Designing a minibinder against an RNA pseudouridylate synthase

The target is an RNA pseudouridylate synthase from Butyrivibrio, or possibly one domain of it. Its sequence is: MKKDIIVYEDDNIIVCNKPVGMPSQSDRTFEQDLVSYVLTHRTEQNEPAYAAIINRLDKPVGGLVLFAKNKKAAAGLSAVSGEHGIEKNYYALVKGSPCDKGEFTDYLLKDGKNNISTVTDKDTKGSKKAVLLYEKLGEKTIDGEKYSLMRVRLLTGRHHQIRVQFSHHGYPLYGDIKYNSDFRNRRDVSPALFAYHLSFKNPVGADRITVEAEPESEIFRL

The starting binder has 66 residues: GYIALFGKFKNGYFADVYDEDDPDFEIIFFLGKDEDLSEEEMYEKLKEIGDEVFNEEIEAEYEDEE

Computed backbone of the complex, before any changes:
Amino acid sequence: MKKDIIVYEDDNIIVCNKPVGMPSQSDRTFEQDLVSYVLTHRTEQNEPAYAAIINRLDKPVGGLVLFAKNKKAAAGLSAVSGEHGIEKNYYALVKGSPCDKGEFTDYLLKDGKNNISTVTDKDTKGSKKAVLLYEKLGEKTIDGEKYSLMRVRLLTGRHHQIRVQFSHHGYPLYGDIKYNSDFRNRRDVSPALFAYHLSFKNPVGADRITVEAEPESEIFRL
Amino acid sequence: GYIALFGKFKNGYFADVYDEDDPDFEIIFFLGKDEDLSEEEMYEKLKEIGDEVFNEEIEAEYEDEE
């Protein structure tokens, strides 16, 4: 293979660079999924067939996924996963020209029936606060339309957060069939979103672990 | 508190453990097949893992089969 899926491993954790289109978990198909890949890897190393997913990416979204290999590591990562102790950064290609730097703070409501999220008022029952920071890296033109490449840091991890927040503010993602009407009838695209950076406290030590990956798609190049 | 939804996949068993007050907060534990253990024993093992990881007893829920 030209590119390894496992990009970092020690006794306690595995970090994978998930390919676009590979589900994190497959519930009823023979389609290869990331969890099955990790369990097979561990079995081949004569290790217990155990893994805990600490963060997930949507099937069409590529990038870094963190697994714990044992209970002690899972507990250590769980203690920080709902806080800002796991730093997650993404590249996103969005329509238009947002400010060079900024923050989106919104309240999101998950619609499980339609598998979407929407921005609501703070007082809407079931809504959850969603905060992200962004920085523009550059602009480019695709098919006569202006797009901006953004670096996005999540401070919260709500369902479809980056996709719905950017769309709500007028900058929907390239290739996003759910939140960008320019693509609603396309079946050959994925949201231009890639999880390129994870940084977290070593669950069994005092150091921090930082892992980065670069997306293969040319869409993320200026 | 925490709720666990137990299930199977092609290569084994899982427990999807989430915070009922914030369902977007979840950790999913996976165990590969073990020929020496029944389905029930695998779910018990997953529950024990979840209880230990979250340092509290998680509540098991099962979806009706249809």

The site centres on an exposed strand of the target, Y50 to I53, flanked by helices bearing V35, S36 and L39 on one side and K71, A74, A75 and S78 on the other. The target's basic R56 and R158 lie nearby. The binder lays its third strand, around positions 26 to 32, alongside the target's strand and rests its helix near the target's K71.

Every structure and binding outcome here is computed, with nothing measured. Each mutant is made from the best design so far and compared with it, and edits always refer to the binder.

Mutant 1. In K10Q/F29W, predicted recognition of the target is poorer than in the starting design. Binder loop position 10 gives up contact with the target's F30, and the glutamine hydrogen-bonds to the target's D33 and the backbone of R28 and E31. On the binder's third strand, W29 meets the target's Y50 and A52 just as phenylalanine did, while binder V53 loses target A74. The new hydrogen bonds bring no net benefit, and neither edit can be singled out.

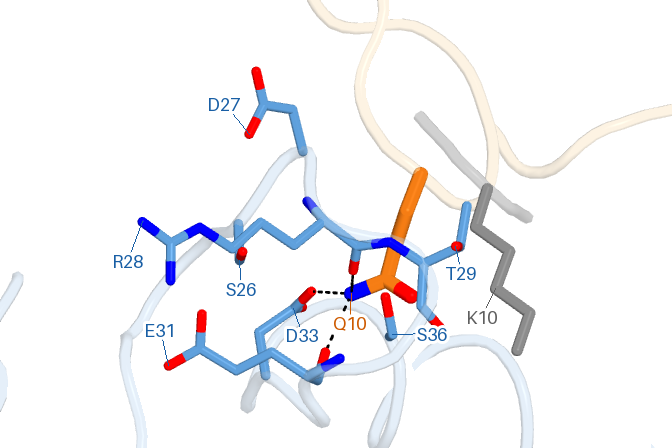
K10Q near target R28, T29, E31 and D33, with the old side chain gray, the new one orange and target residues blue. Only one of the repeated predictions is pictured each time, with dashes for its possible hydrogen bonds; the text counts only contacts that most of the models share.

Mutant 2. With the starting design as the baseline, K10S/F25N raises predicted affinity. S10 trades the target's F30 for hydrogen bonds to the target's D33, S36 and S26 backbone. Binder loop position 25 only grazes the target, before and after, and binder D24 gains a hydrogen bond to the backbone of target G157. A short hydroxyl side chain may suit this polar patch, though the edits share the credit. Both are carried forward.

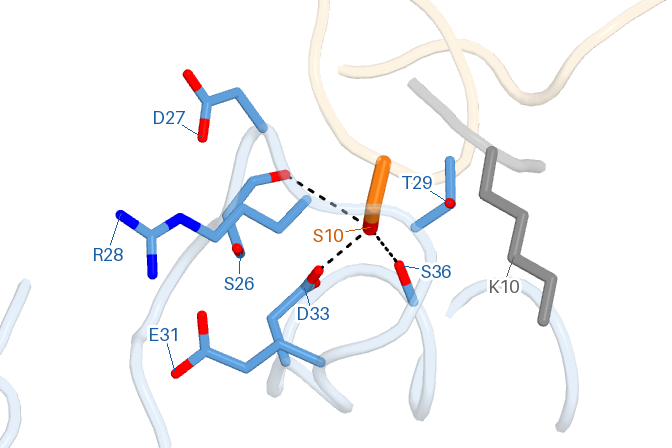
K10S with target S26, D33 and S36.

Mutant 3. I27Y/F30L brings a large loss in predicted affinity, and no reliable complex emerges. Both positions lie on the binder's third strand. I27 had nestled among the target's A52, I54, A74 and S78, and binder F30 had touched the target's Q25, V35, A51 and I53. Tyrosine may be too bulky for the first site, but this mutant cannot separate the edits.

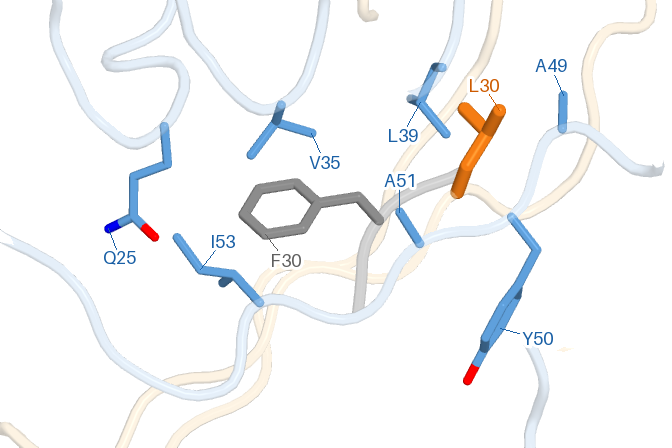
F30L with target Q25, V35, L39, A51 and I53.

Mutant 4. In F29R/F54N, predicted recognition is far poorer than in the best design so far, and the binder cannot be placed with confidence. Binder F29 had covered the target's Y50 and A52, a largely nonpolar surface that probably suits arginine badly. F54, on the binder's helix, only brushed target S78, although losing its ring could also weaken the binder's own fold.

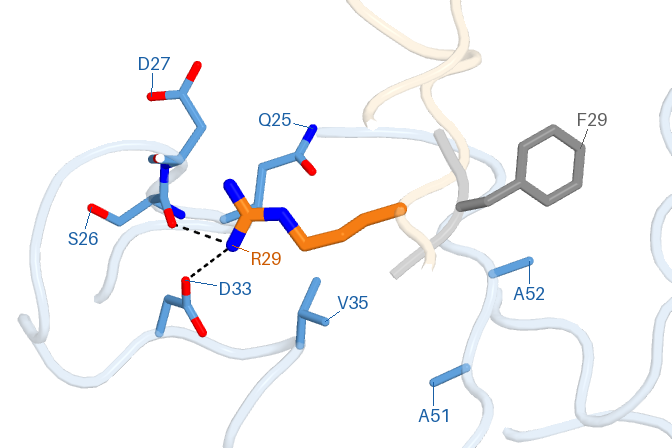
F29R with target A51, A52 and V35.

Mutant 5. Against the best design so far, I27E sharply lowers predicted affinity and leaves no dependable model of the complex. This lone edit puts a carboxylate where isoleucine met the target's A52, I54, A74 and S78. Burying a charge there, without a partner to replace its water, is the likely cost.

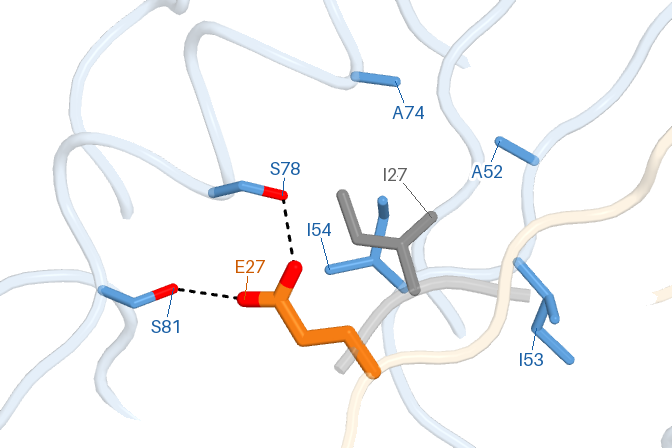
I27E with target A52, I54, A74 and S78.

Mutant 6. F30L gives a gain in predicted affinity. Leucine keeps the backbone hydrogen bond to target A51 and the contacts with V35 and I53, exchanging the target's Q25 for L39. Binder N11 gains hydrogen bonds to target T40 and the S36 backbone, while S10 loses those to target S26 and D33. The smaller, branched side chain seems to seat better against the target's helix. F30L is carried forward, and its success points to I27Y as the trouble in mutant 3.

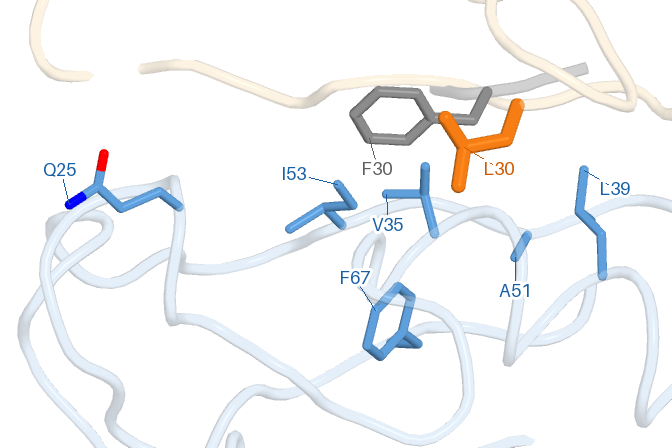
F30L with target V35, L39, A51, I53 and F67.

Mutant 7. In D16T/I27F, predicted recognition is far poorer than in the best design so far, with no trustworthy binding arrangement. D16, on the binder's second strand, had only skimmed target R56, and I27 had rested against target S78. Phenylalanine is nonpolar, so the result suggests that size and shape also matter at position 27, though D16T may contribute.

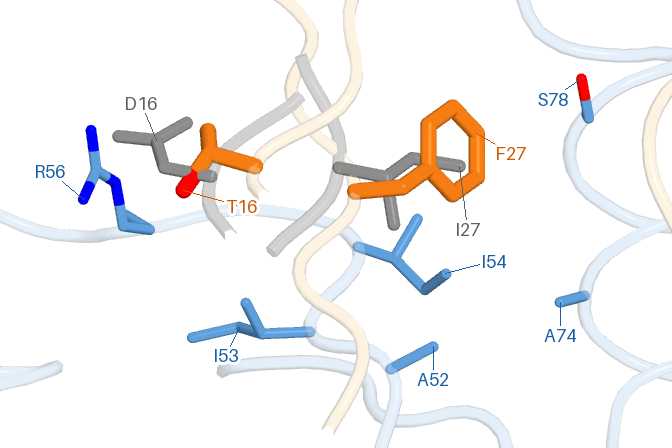
I27F and D16T with target A52, I54, R56 and S78.

Mutant 8. Relative to the best design so far, F9P greatly lowers predicted affinity. On the binder's first strand, F9 lay against the target's V35, S36 and L39, whereas proline makes no lasting contact. Binder N11 also loses its hydrogen bond to target T40, and binder D22 its salt bridge to target R158. Proline removes both the ring and a backbone NH, so it probably harms packing and strand geometry together.

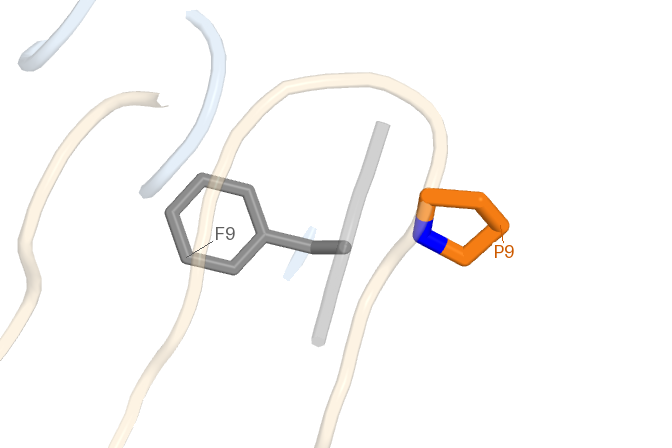
F9P, with the old binder overlaid on the new pose and no target residue near enough to draw.

Mutant 9. F9Y/I28M leads to a loss in predicted affinity. Y9 keeps the target's V35 and L39 but loses S36. M28, on the binder's third strand, preserves the backbone pairing with target I53 but touches target Q25 in place of R56. Binder N11 loses its hydrogen bonds to target T40 and the S36 backbone. Either modest change could be disturbing the fit.

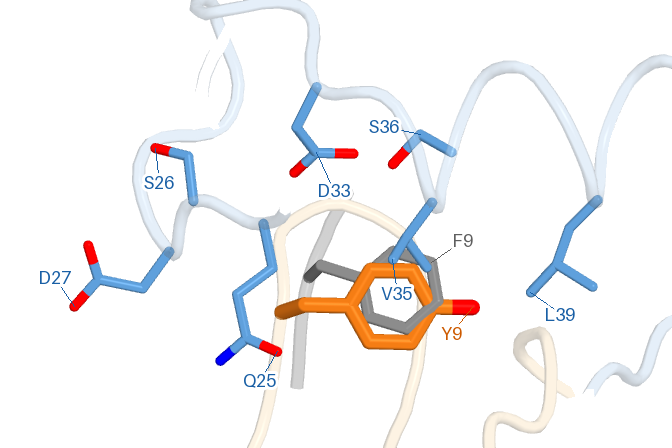
F9Y with target V35, S36 and L39.

Mutant 10. In N11K/D24E, predicted recognition is far poorer than in the best design so far, and no convincing complex forms. Both residues sit in binder loops: N11 had hydrogen-bonded to the target's S36 and T40, and D24 had formed a salt bridge with target R158. Lysine adds length and charge, while glutamate keeps its charge but reaches farther. Either could misfit.

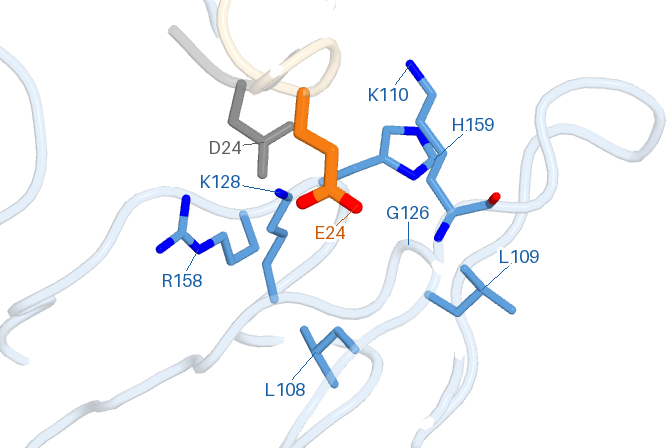
D24E overlaid on the earlier design's pose, with target K128, R158 and H159.

Mutant 11. Taking the best design so far as the baseline, E61I/E63P raises predicted affinity. Neither position, in the binder's C-terminal tail, holds a steady contact with the target before or after, so the contacts do not explain the result. The pair removes negative charge and may stiffen the tail. Both edits are carried forward.

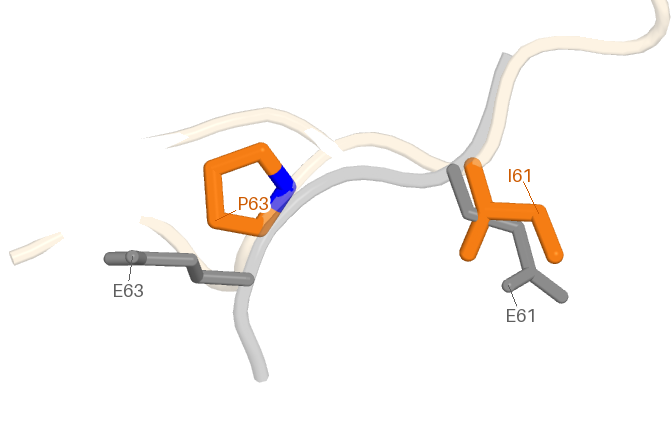
E61I and E63P, with no target residue near enough to draw.

Mutant 12. E52D/E66L produces a large loss in predicted affinity, leaving the binder's placement uncertain. E52, on the binder's helix, had lain against target K71 and formed a salt bridge with it, while the terminal E66 had no persistent contact. Aspartate may be too short to reach K71 and is less favourable in helices, but its effect is not isolated.

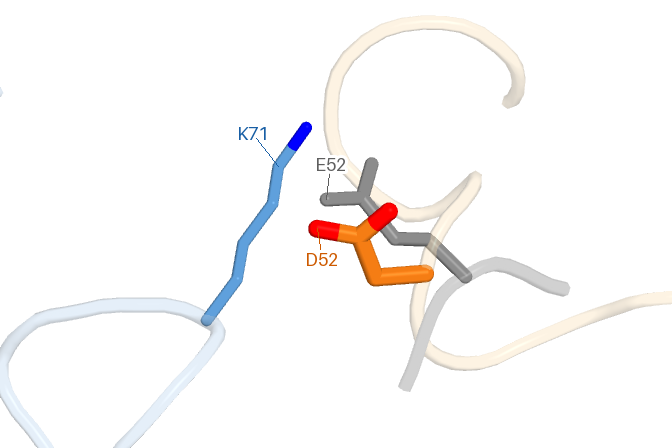
E52D with target K71.

Mutant 13. In N25D/L30F, predicted recognition is far poorer than in the best design so far. The restored binder phenylalanine keeps its backbone bond to target A51 and touches L39 and A49, but loses the target's F30, V35 and I53. Binder D25 only grazes target S81, and N11 loses its bonds to target T40 and the S36 backbone. This fits a preference for leucine, although the new charge may add to the loss.

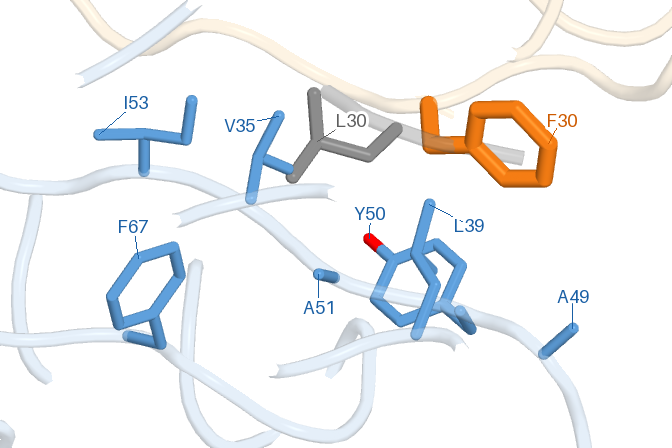
L30F with target V35, L39, A49, A51 and I53.

Mutant 14. Compared with the best design so far, N11L/E52Y keeps predicted affinity at about baseline. Binder L11 still touches target S36 but gives up the hydrogen bonds to S36 and T40. Binder Y52 still lies against target K71, without the salt bridge. Those polar links therefore seem dispensable, perhaps because nonpolar contact compensates, and their loss alone is unlikely to explain mutants 10 and 12. The edits are not kept.

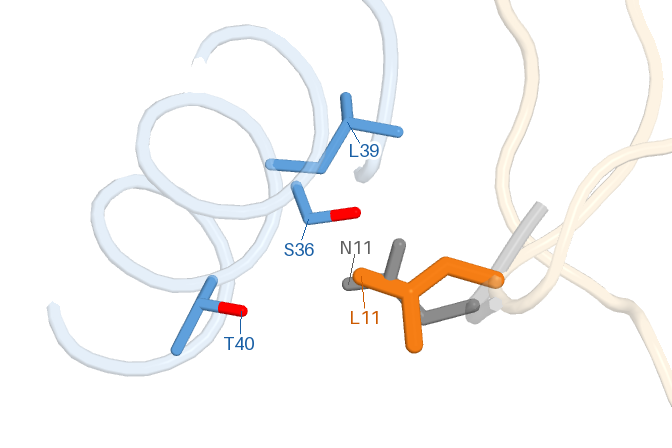
N11L with target S36, L39 and T40.

Mutant 15. D21E/S38T results in a large loss in predicted affinity. Binder loop position 21 goes from skimming target K128 to making a backbone hydrogen bond with it, and loop position 38 stays clear of the target. Binder E48 gains a salt bridge to target K71, while D24 loses its bridge to target R158 and N11 its bond to target T40. These shifts do not readily explain so large a drop.

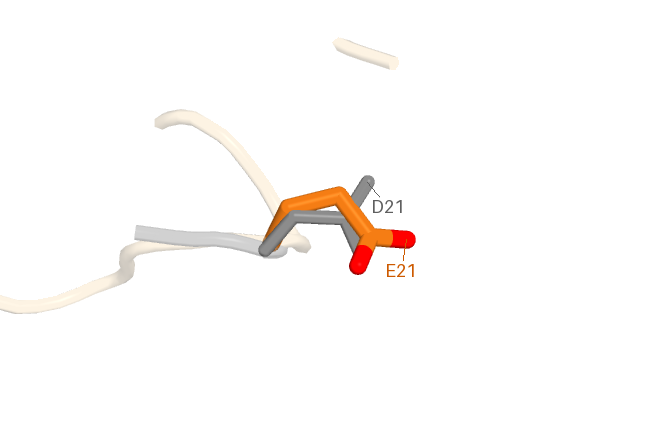
D21E, with no target residue near enough to draw.

Mutant 16. In F14H/N25F, predicted recognition is far poorer than in the best design so far, and the binder shifts on the target. On the binder's second strand, F14 had touched the target's F30, whereas H14 meets S36 and L39. Binder position 25, previously free, now reaches target K71, and binder F9 leaves the target's V35 and L39. The polar histidine or the added ring may favour this displaced arrangement.

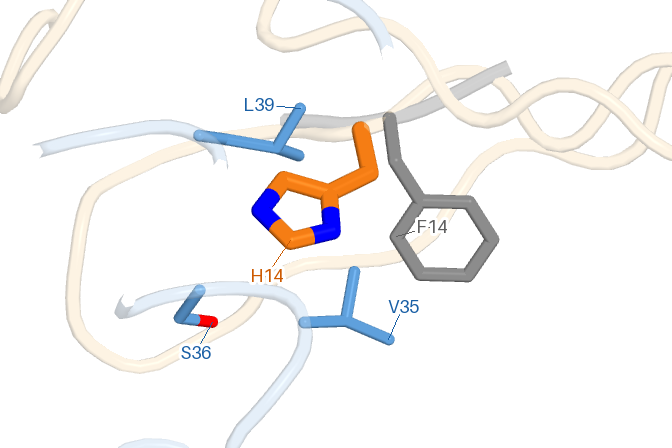
F14H, with the old binder overlaid on the new pose, beside target V35, S36 and L39.

Mutant 17. Measured against the best design so far in the same computation, N25Y/L30F lowers predicted affinity. Binder Y25 only brushes the target's S81 and R158. Binder F30 returns to target Q25 and loses the target's L39 and F30. Binder S10 regains its bonds to target S26 and D33, while N11 loses those to target T40 and the S36 backbone. This largely reverses mutant 6, again suggesting that leucine fits better, though N25Y may play a part.

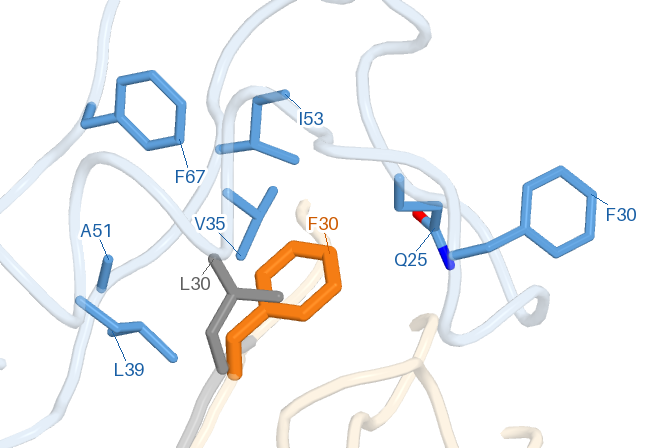
L30F with target Q25, F30, V35, L39 and I53.

The best design overall is mutant 11, which carries K10S/F25N/F30L/E61I/E63P. It has a confidently modelled interface and far better predicted binding than the start. Its sequence is: GYIALFGKFSNGYFADVYDEDDPDNEIIFLLGKDEDLSEEEMYEKLKEIGDEVFNEEIEAIYPDEE

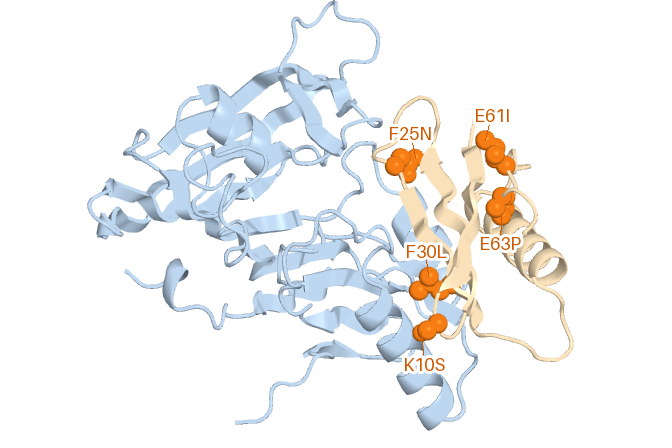
The final complex, with the target pale blue, the binder pale orange and side chains that differ from the start as orange spheres.

For this target, the predictions favor a binder strand whose backbone pairs with the target's I53, A51 and A49 through positions 28, 30 and 32. That strand needs well-fitted nonpolar side chains: isoleucine at 27 and 28, phenylalanine at 29 over the target's Y50 and A52, and leucine at 30 against the target's V35, L39 and I53. Binder F9 and F14 extend this cover to the target's V35, L39 and F30, while I49 and V53 on the binder's helix meet the target's Y50, K71, A74 and A75.

Around the rim, the favored design has serine at 10 beside target S36, acids at 22 and 24 facing target R158, and E26 facing target R56. Binder N11 and E52 make polar links but tolerate joint replacement by leucine and tyrosine. The tail edits help for reasons the contacts do not reveal.

The predictions argue most directly against an acid at 27, proline at 9 and phenylalanine in place of leucine at 30. Paired edits also warn against aromatic rings at 27, arginine at 29 and histidine at 14, and against assuming that a swap between aspartate and glutamate is harmless.